# Tuning a minibinder against a type I site-specific deoxyribonuclease

The starting design is a 69-residue, three-helix minibinder set against a bacterial type I site-specific deoxyribonuclease.

Target sequence: MDFSDKLKQFSARAEMIKTTLQTEEATKTSLVMPFFSLLGYDVFNPMEFIPEFTADFGIKKGEKVDYAIINEGKPIILVECKGGNDSLTKHDAQLFRYFTVTDSKFAILTNGLVYKFFTDLDEANKMDDTPFLEINILDMSDLQVQELKKFTKDNFDIDTIFNINKLKFEGLCKWALILLESIVIK

Starting binder sequence: SLEEIAKEYIELMMKLQNAKSLEEFDRTEQEIIDFVRSVIPNKEAAAGFLKRQSGYIAKEREILERSLQ

Structure prediction before any mutation:
């Protein structure tokens, strides 16, 4: 069974149970952890996946993000979860602070169904305001499935993912400069 | 400010790149067109910019169309 087929099965299950998940903890247990397990991470191995991750410095006492994916002893992806009905439109100050004080290159904000992926395309070590990838597991295009596949444990390559998205961002910056030139040239 | 205009434009273009349906894509394209016209005072300059941009947007639309088939 390939990744696309596994994702379709997960999507069907998520559709069936989404209305019964009444708490953030239920969403984390029944949707978010299984999602990362589908991506190939061992969610029960603290060498790969740490619930309630806390940085050693630079944050408020007792503050934590819901999960961190670990590679070679370092966080590579930070994850913050909201309840299943959350629209994810609000800025997440906690995830932003953790991104700033850790070496993680990626951050994910999710309500269990929608997953917004962030990095630092604009300024190094500063989480972008806008996600570079946003997926709804109940409604994905084939292109979105291929982008998500890059985040599976077996395919994950930080430099490749970052550089592809950095090139896309730089192309948009080029168009923005052309726009500004059009404004100042009467 | 020009910085704010560039940031808004980039945000709209990223939203375009992340559209999951042709309907969402076309709606976002219209938002970009309206934004460009609102920030470039000269109508001919705005039309010129939009004409240059149209080739890029058409390629992005084609990529999305293929992904939905």
């Amino acid at each position: 069974m390939d990744f696309s087929d596994k994702l379709k099965q997960f999507s069907a299950r998520a559709e069936m149970i989404k209305t019964t998940l009444q708490t953030e903890e239920a969403t984390k247990t029944s949707l978010v952890m299984p999602f990362f397990s589908l991506l190939g991470y061992d969610v029960f191995n603290p060498m790969e996946f740490i619930p309630e991750f806390t940085a050693d410095f630079g944050i408020k006492k007792g503050e934590k993000v819901d999960y961190a994916i670990i590679n070679e002893g370092k966080p590579i992806i930070l994850v913050e979860c909201k309840g299943g009905n959350d629209s994810l439109t609000k800025h997440d100050a906690q995830l932003f602070r953790y991104f700033t004080v850790t070496d993680s290159k990626f951050a994910i904000l999710t309500n269990g169904l929608v997953y917004k992926f962030f990095t630092d395309l604009d300024e190094a070590n500063k989480m972008d305001d806008t996600p570079f990838l946003e997926i709804n597991i109940l409604d994905m295009s084939d292109l979105q499935v291929q982008e998500l596949k890059k985040f599976t444990k077996d395919n994950f390559d930080i430099d490749t993912i970052f550089n592809i998205n950095k090139l896309k961002f730089e192309g948009l910056c080029k168009w923005a400069l052309i726009l500004l030139e059009s404004i100042v040239i009467k | 400010s020009l910085e704010e205009i560039a940031k808004e434009y980039i945000e709209l273009m990223m939203k375009l790149q992340n559209a999951k349906s042709l309907e969402e894509f076309d709606r976002t394209e219209q938002e970009i067109i309206d934004f460009v016209r609102s920030v470039i005072p000269n109508k001919e300059a705005a039309a010129g910019f939009l004409k240059r941009q149209s080739g890029y947007i058409a390629k992005e639309r084609e990529i999305l169309e293929r992904s939905l088939q």

The binder's first helix lays L2, I5, Y9, I10, M13, M14 and Q17 along a mostly hydrophobic target surface, chiefly the helical stretch from F169 to I183. Binder V36, V39 and I40 meet that stretch's far end, while F49, R52 and Y56 in the third helix gather around target W175. Binder K20 forms a salt bridge with target D139.

All structures and binding changes here are computed, and none is confirmed by measurement. Each trial mutates the binder, starting from the best design so far.

## 1. L2R

Is the predicted effect of L2R on affinity positive, negative or null?

Prediction: essentially null, so it is not kept. Arginine still touches target L180 but releases I183, which binder I40 and P41 now reach. That exchange may offset the loss.

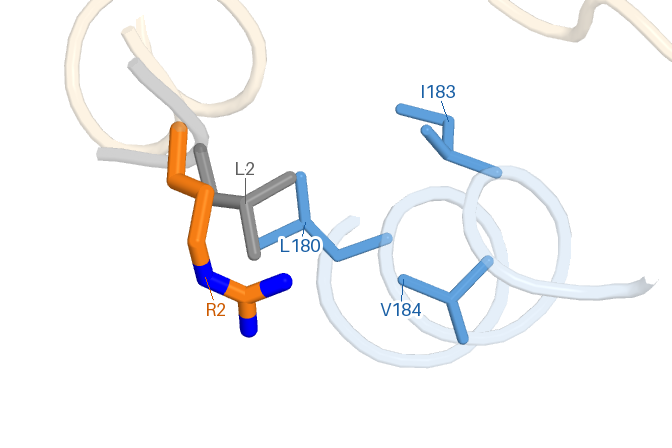
L2R near target L180, I183 and V184, with the old side chain gray, the new one orange and target residues blue. Dashes in these pictures mark polar contacts in a single prediction; the text goes by what most predictions agree on, which may be fewer bonds.

## 2. M13Y/Q53W

Where does M13Y/Q53W stand against the best design so far in modelled binding?

Prediction: far behind. Binder M13 rests on target L172 and Q53 grazes W175, but the variant cannot be placed reliably. The bulky rings may crowd the interface, though neither can be blamed individually.

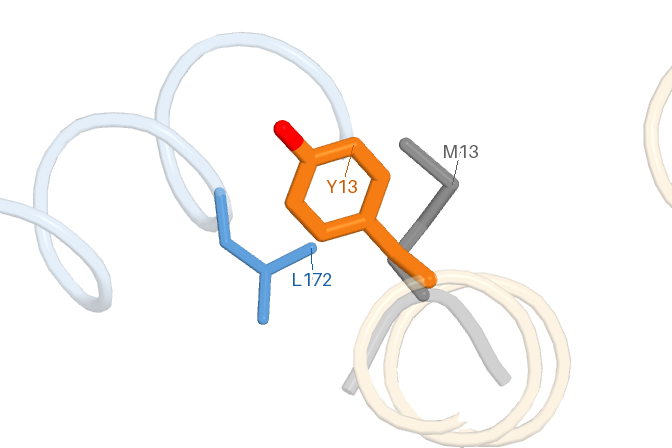
M13Y beside target L172.

## 3. M13F/A45R

Is M13F/A45R expected to be a weaker or stronger partner?

Prediction: weaker, it appears. Phenylalanine keeps methionine's contact with target L172. Arginine, replacing an alanine that skims target S182, hydrogen-bonds to the I185 backbone. These contacts do not explain the decline.

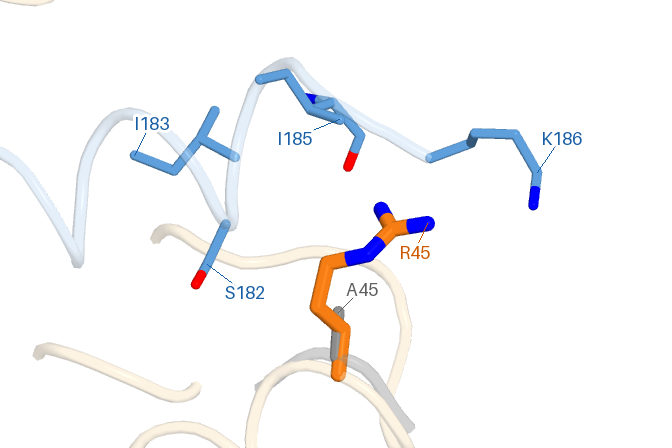
A45R near target S182, I183, I185 and K186.

## 4. Q17E/R52K

Is Q17E/R52K modelled as a poorer binder than the best design so far?

Prediction: yes, much poorer. Binder Q17 and R52 lie against target L172 and W175, respectively. The variant has no dependable placement, so the cause remains unresolved.

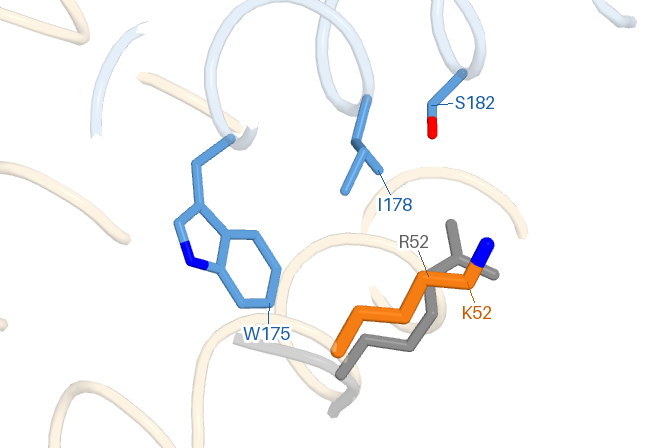
R52K overlaid on the earlier design's pose, with target W175, I178 and S182.

## 5. I5M/E11Q

Which way does computed binding move with I5M/E11Q?

Prediction: downward. Binder I5 nestles against target L180 and I183, whereas methionine only brushes I183. Position 11 stays marginal to target T130, and binder M14 and Y56 lose F132 and W175, respectively. Thinner hydrophobic packing is a plausible cause.

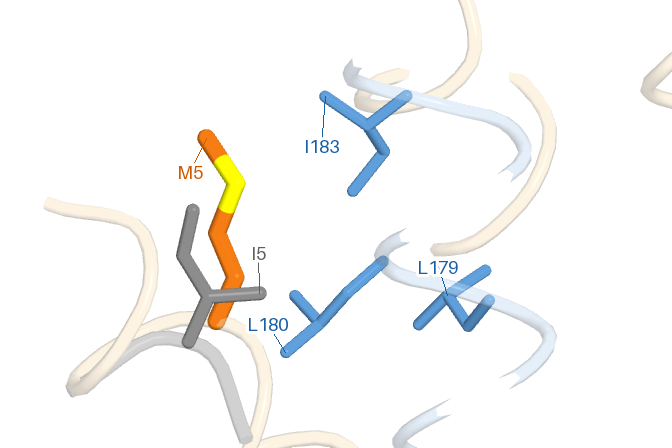
I5M near target L179, L180 and I183.

## 6. N42E

Would N42E be expected to lose grip on the target?

Prediction: no, its grip stays about the same, and N42 remains. This loop asparagine only grazes target K186. Glutamate makes no lasting contact, despite its complementary charge.

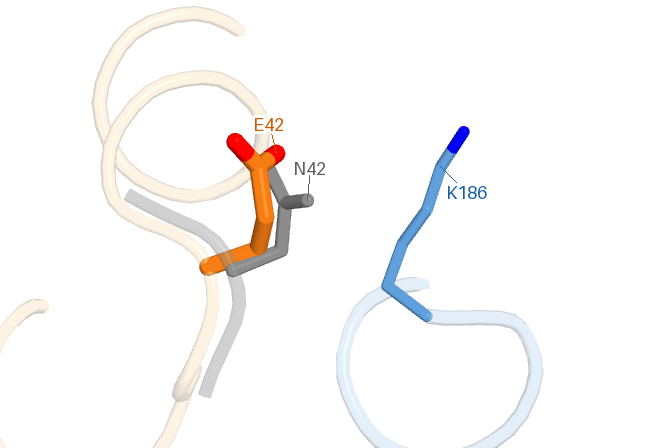
N42E near target K186.

## 7. I10F/N18Y

Does I10F/N18Y have a positive, negative or null effect on predicted affinity?

Prediction: negative. Phenylalanine keeps target F169 and L172 but loses isoleucine's contacts with C173 and A176. Tyrosine, replacing a loosely engaged asparagine, reaches target L133 and E147 and hydrogen-bonds to K168. Binder I5, M14 and Q17 also lose contacts, suggesting that the first helix sits less well.

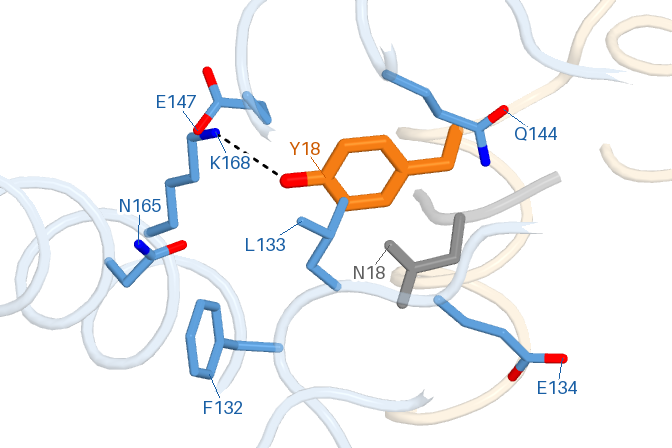
N18Y among target F132, L133, E134, Q144, E147, N165 and K168.

## 8. N18I/V39I

Where does N18I/V39I rank in computed binding?

Prediction: far behind the best design so far. Binder N18 skims the target around P131 to E134, and V39 leans on I183. Both replacements are hydrophobic, but the resulting pose is too uncertain to show which causes trouble.

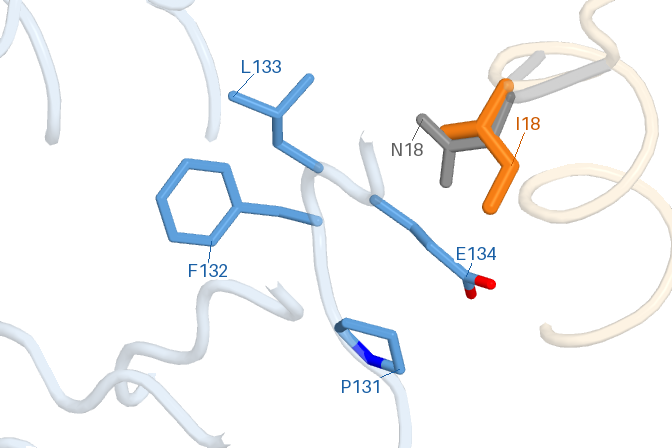
N18I overlaid on the earlier design's pose, with target P131 to E134.

## 9. Q17R

Is Q17R a weaker or stronger partner in the model?

Prediction: apparently neither, so Q17 stays. Arginine preserves the contact with target L172 and adds K168. Bringing positive charges together may cancel the benefit of extra packing.

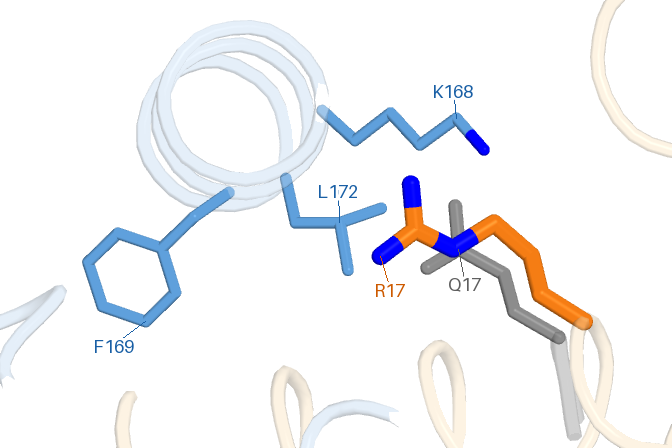
Q17R near target K168, F169 and L172.

## 10. I5S/F49K

Is I5S/F49K predicted to bind more poorly than the best design so far?

Prediction: yes, far more poorly. Serine gives up isoleucine's packing against target L180 and I183. Lysine retains I178 and L179 but loses phenylalanine's contact with W175, which binder R52 also leaves. Polar side chains probably cover these greasy surfaces badly.

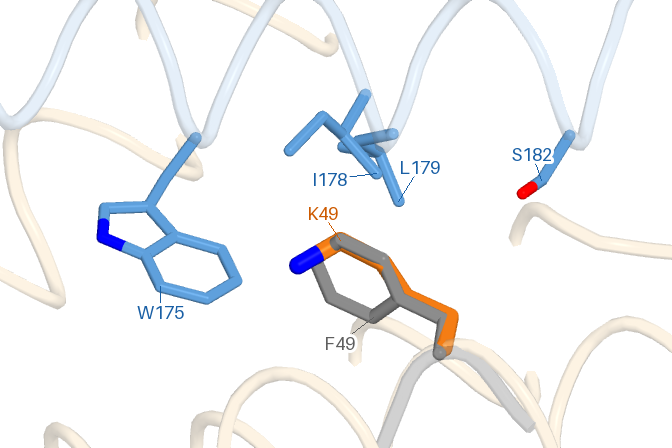
F49K near target W175, I178, L179 and S182.

## 11. I10M/Q17V

In which direction does I10M/Q17V shift modelled binding?

Prediction: downward. Methionine keeps all of isoleucine's partners, and valine adds target K168 to L172. However, binder M14 loses target T130 and F132, a knock-on change that may account for the decline.

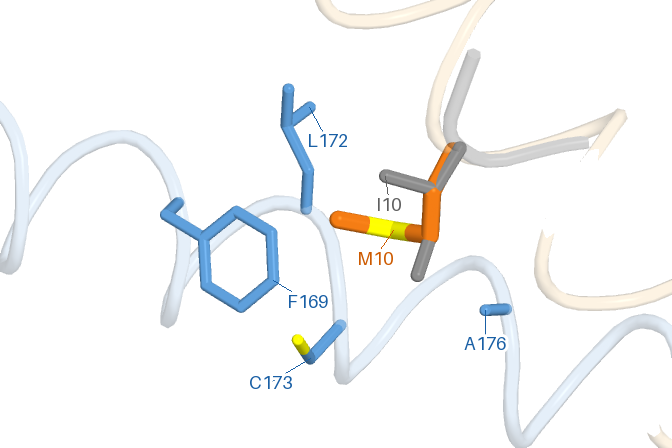
I10M against target F169, L172, C173 and A176.

## 12. F49G

Would F49G lose grip in the model?

Prediction: yes, its grip loosens. Glycine has no side chain to replace the ring against target W175, I178 and L179, and binder R52 also loses W175. This lone mutation points to F49 as an anchor, although glycine may also destabilize the helix.

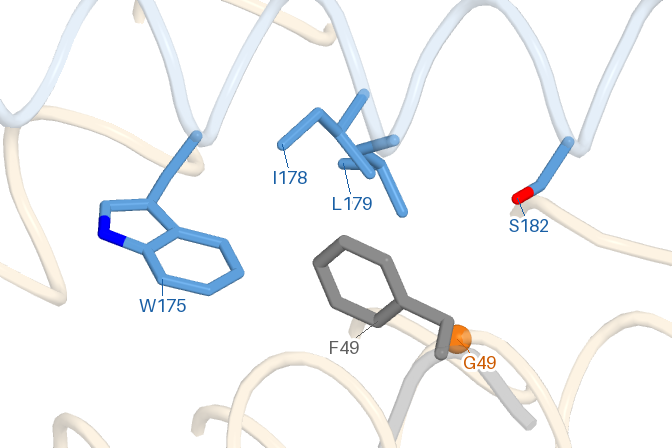
F49G opposite target W175, I178, L179 and S182.

## 13. N18Q/I40N

Is the computed effect of N18Q/I40N on affinity positive, negative or null?

Prediction: positive, and both mutations are carried forward. The longer glutamine turns a glancing contact into a hydrogen bond with the target's F132 backbone. Asparagine gives up isoleucine's contact with target L179, but hydrogen-bonds to the side chain and backbone of S182 and touches I183. Binder K20 gains a hydrogen bond to the D139 backbone. Polar pairing seems to suit these edges, though the mutations cannot be credited separately.

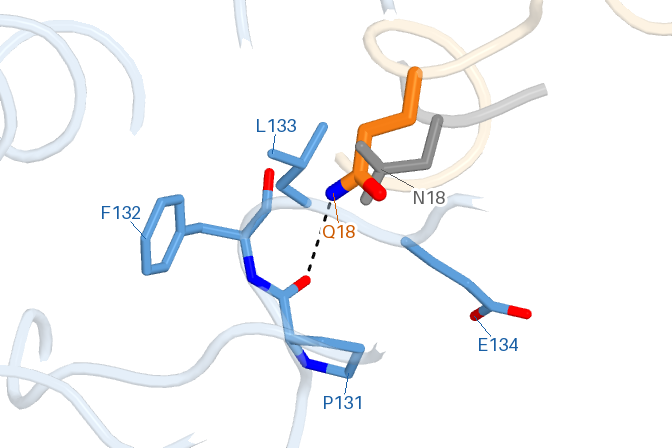
N18Q near target P131 to E134.

## 14. L2Y

Where does L2Y stand against the best design so far in predicted binding?

Prediction: about level, so it is not adopted. Tyrosine keeps leucine's contact with target L180 and adds V184, while binder M14 loses L172. As with arginine, this helix tip appears tolerant.

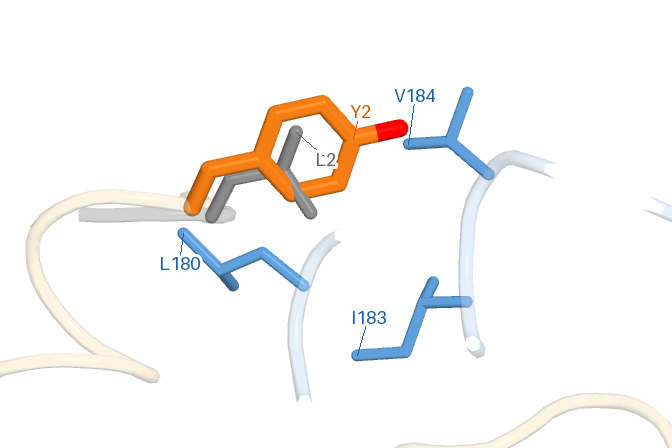
L2Y near target L180, I183 and V184.

## 15. I63K

Is I63K expected to make a weaker or stronger partner?

Prediction: apparently neither, and I63 stays. Neither side chain holds a contact with the target from this spot in the third helix, which probably explains the indifference.

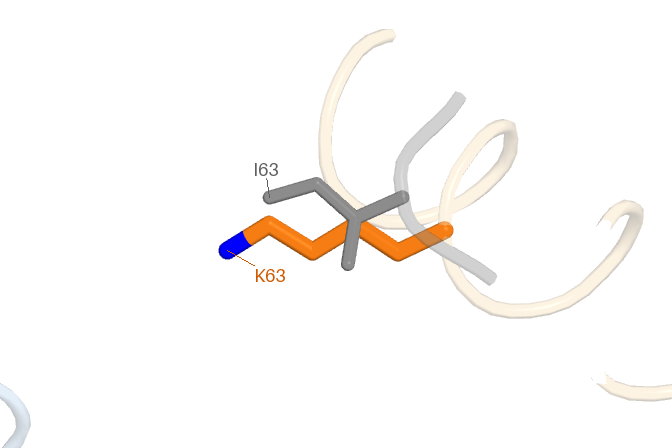
I63K, with no target residue close enough to draw.

## 16. R52E

Is R52E computed to be a poorer binder than the best design so far?

Prediction: no, a better one, and it is kept. Glutamate lies against target W175 just as arginine does, so the contacts do not explain the gain. Reversing the charge may improve the local electrostatics, but no salt bridge to the target appears at this position.

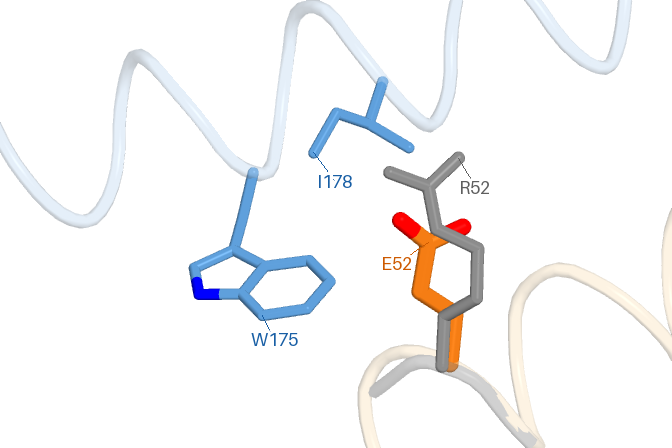
R52E beside target W175 and I178.

## The resulting design

The overall best design is N18Q/I40N/R52E, predicted to bind better than the start, with a confidently modelled interface.

Final binder sequence: SLEEIAKEYIELMMKLQQAKSLEEFDRTEQEIIDFVRSVNPNKEAAAGFLKEQSGYIAKEREILERSLQ

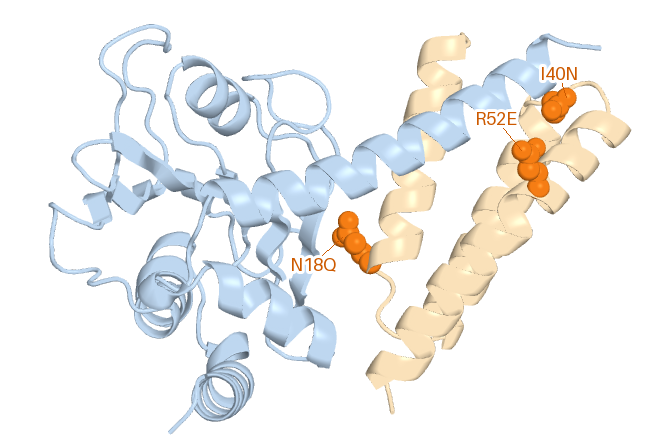
The final complex, with the target pale blue, the binder pale orange and side chains that differ from the start as orange spheres.

## What this target wants

The predictions favor hydrophobic cover along the target's helix: binder I5 against L180 and I183, I10 against F169, L172, C173 and A176, and F49 against W175, I178 and L179. Binder Y9, M13 and Y56 complete this surface, and M14 extends it to target F132. The evidence is clearest for F49, the only one of these mutated alone.

At the edges, they favor hydrogen-bonding amides, with binder Q18 meeting the target backbone at P131 and F132, and N40 meeting S182. Binder K20 keeps its salt bridge to target D139, and glutamate is preferred over arginine at position 52. Binder positions 2, 42 and 63 tolerate the replacements tried, as position 17 tolerates arginine.

The predictions argue against stripping the ring from position 49 or thinning the packing at position 5. Aromatics at 10 and 13 and bulky or hydrophobic residues at 18 also deserve caution, although each was tried only alongside another mutation.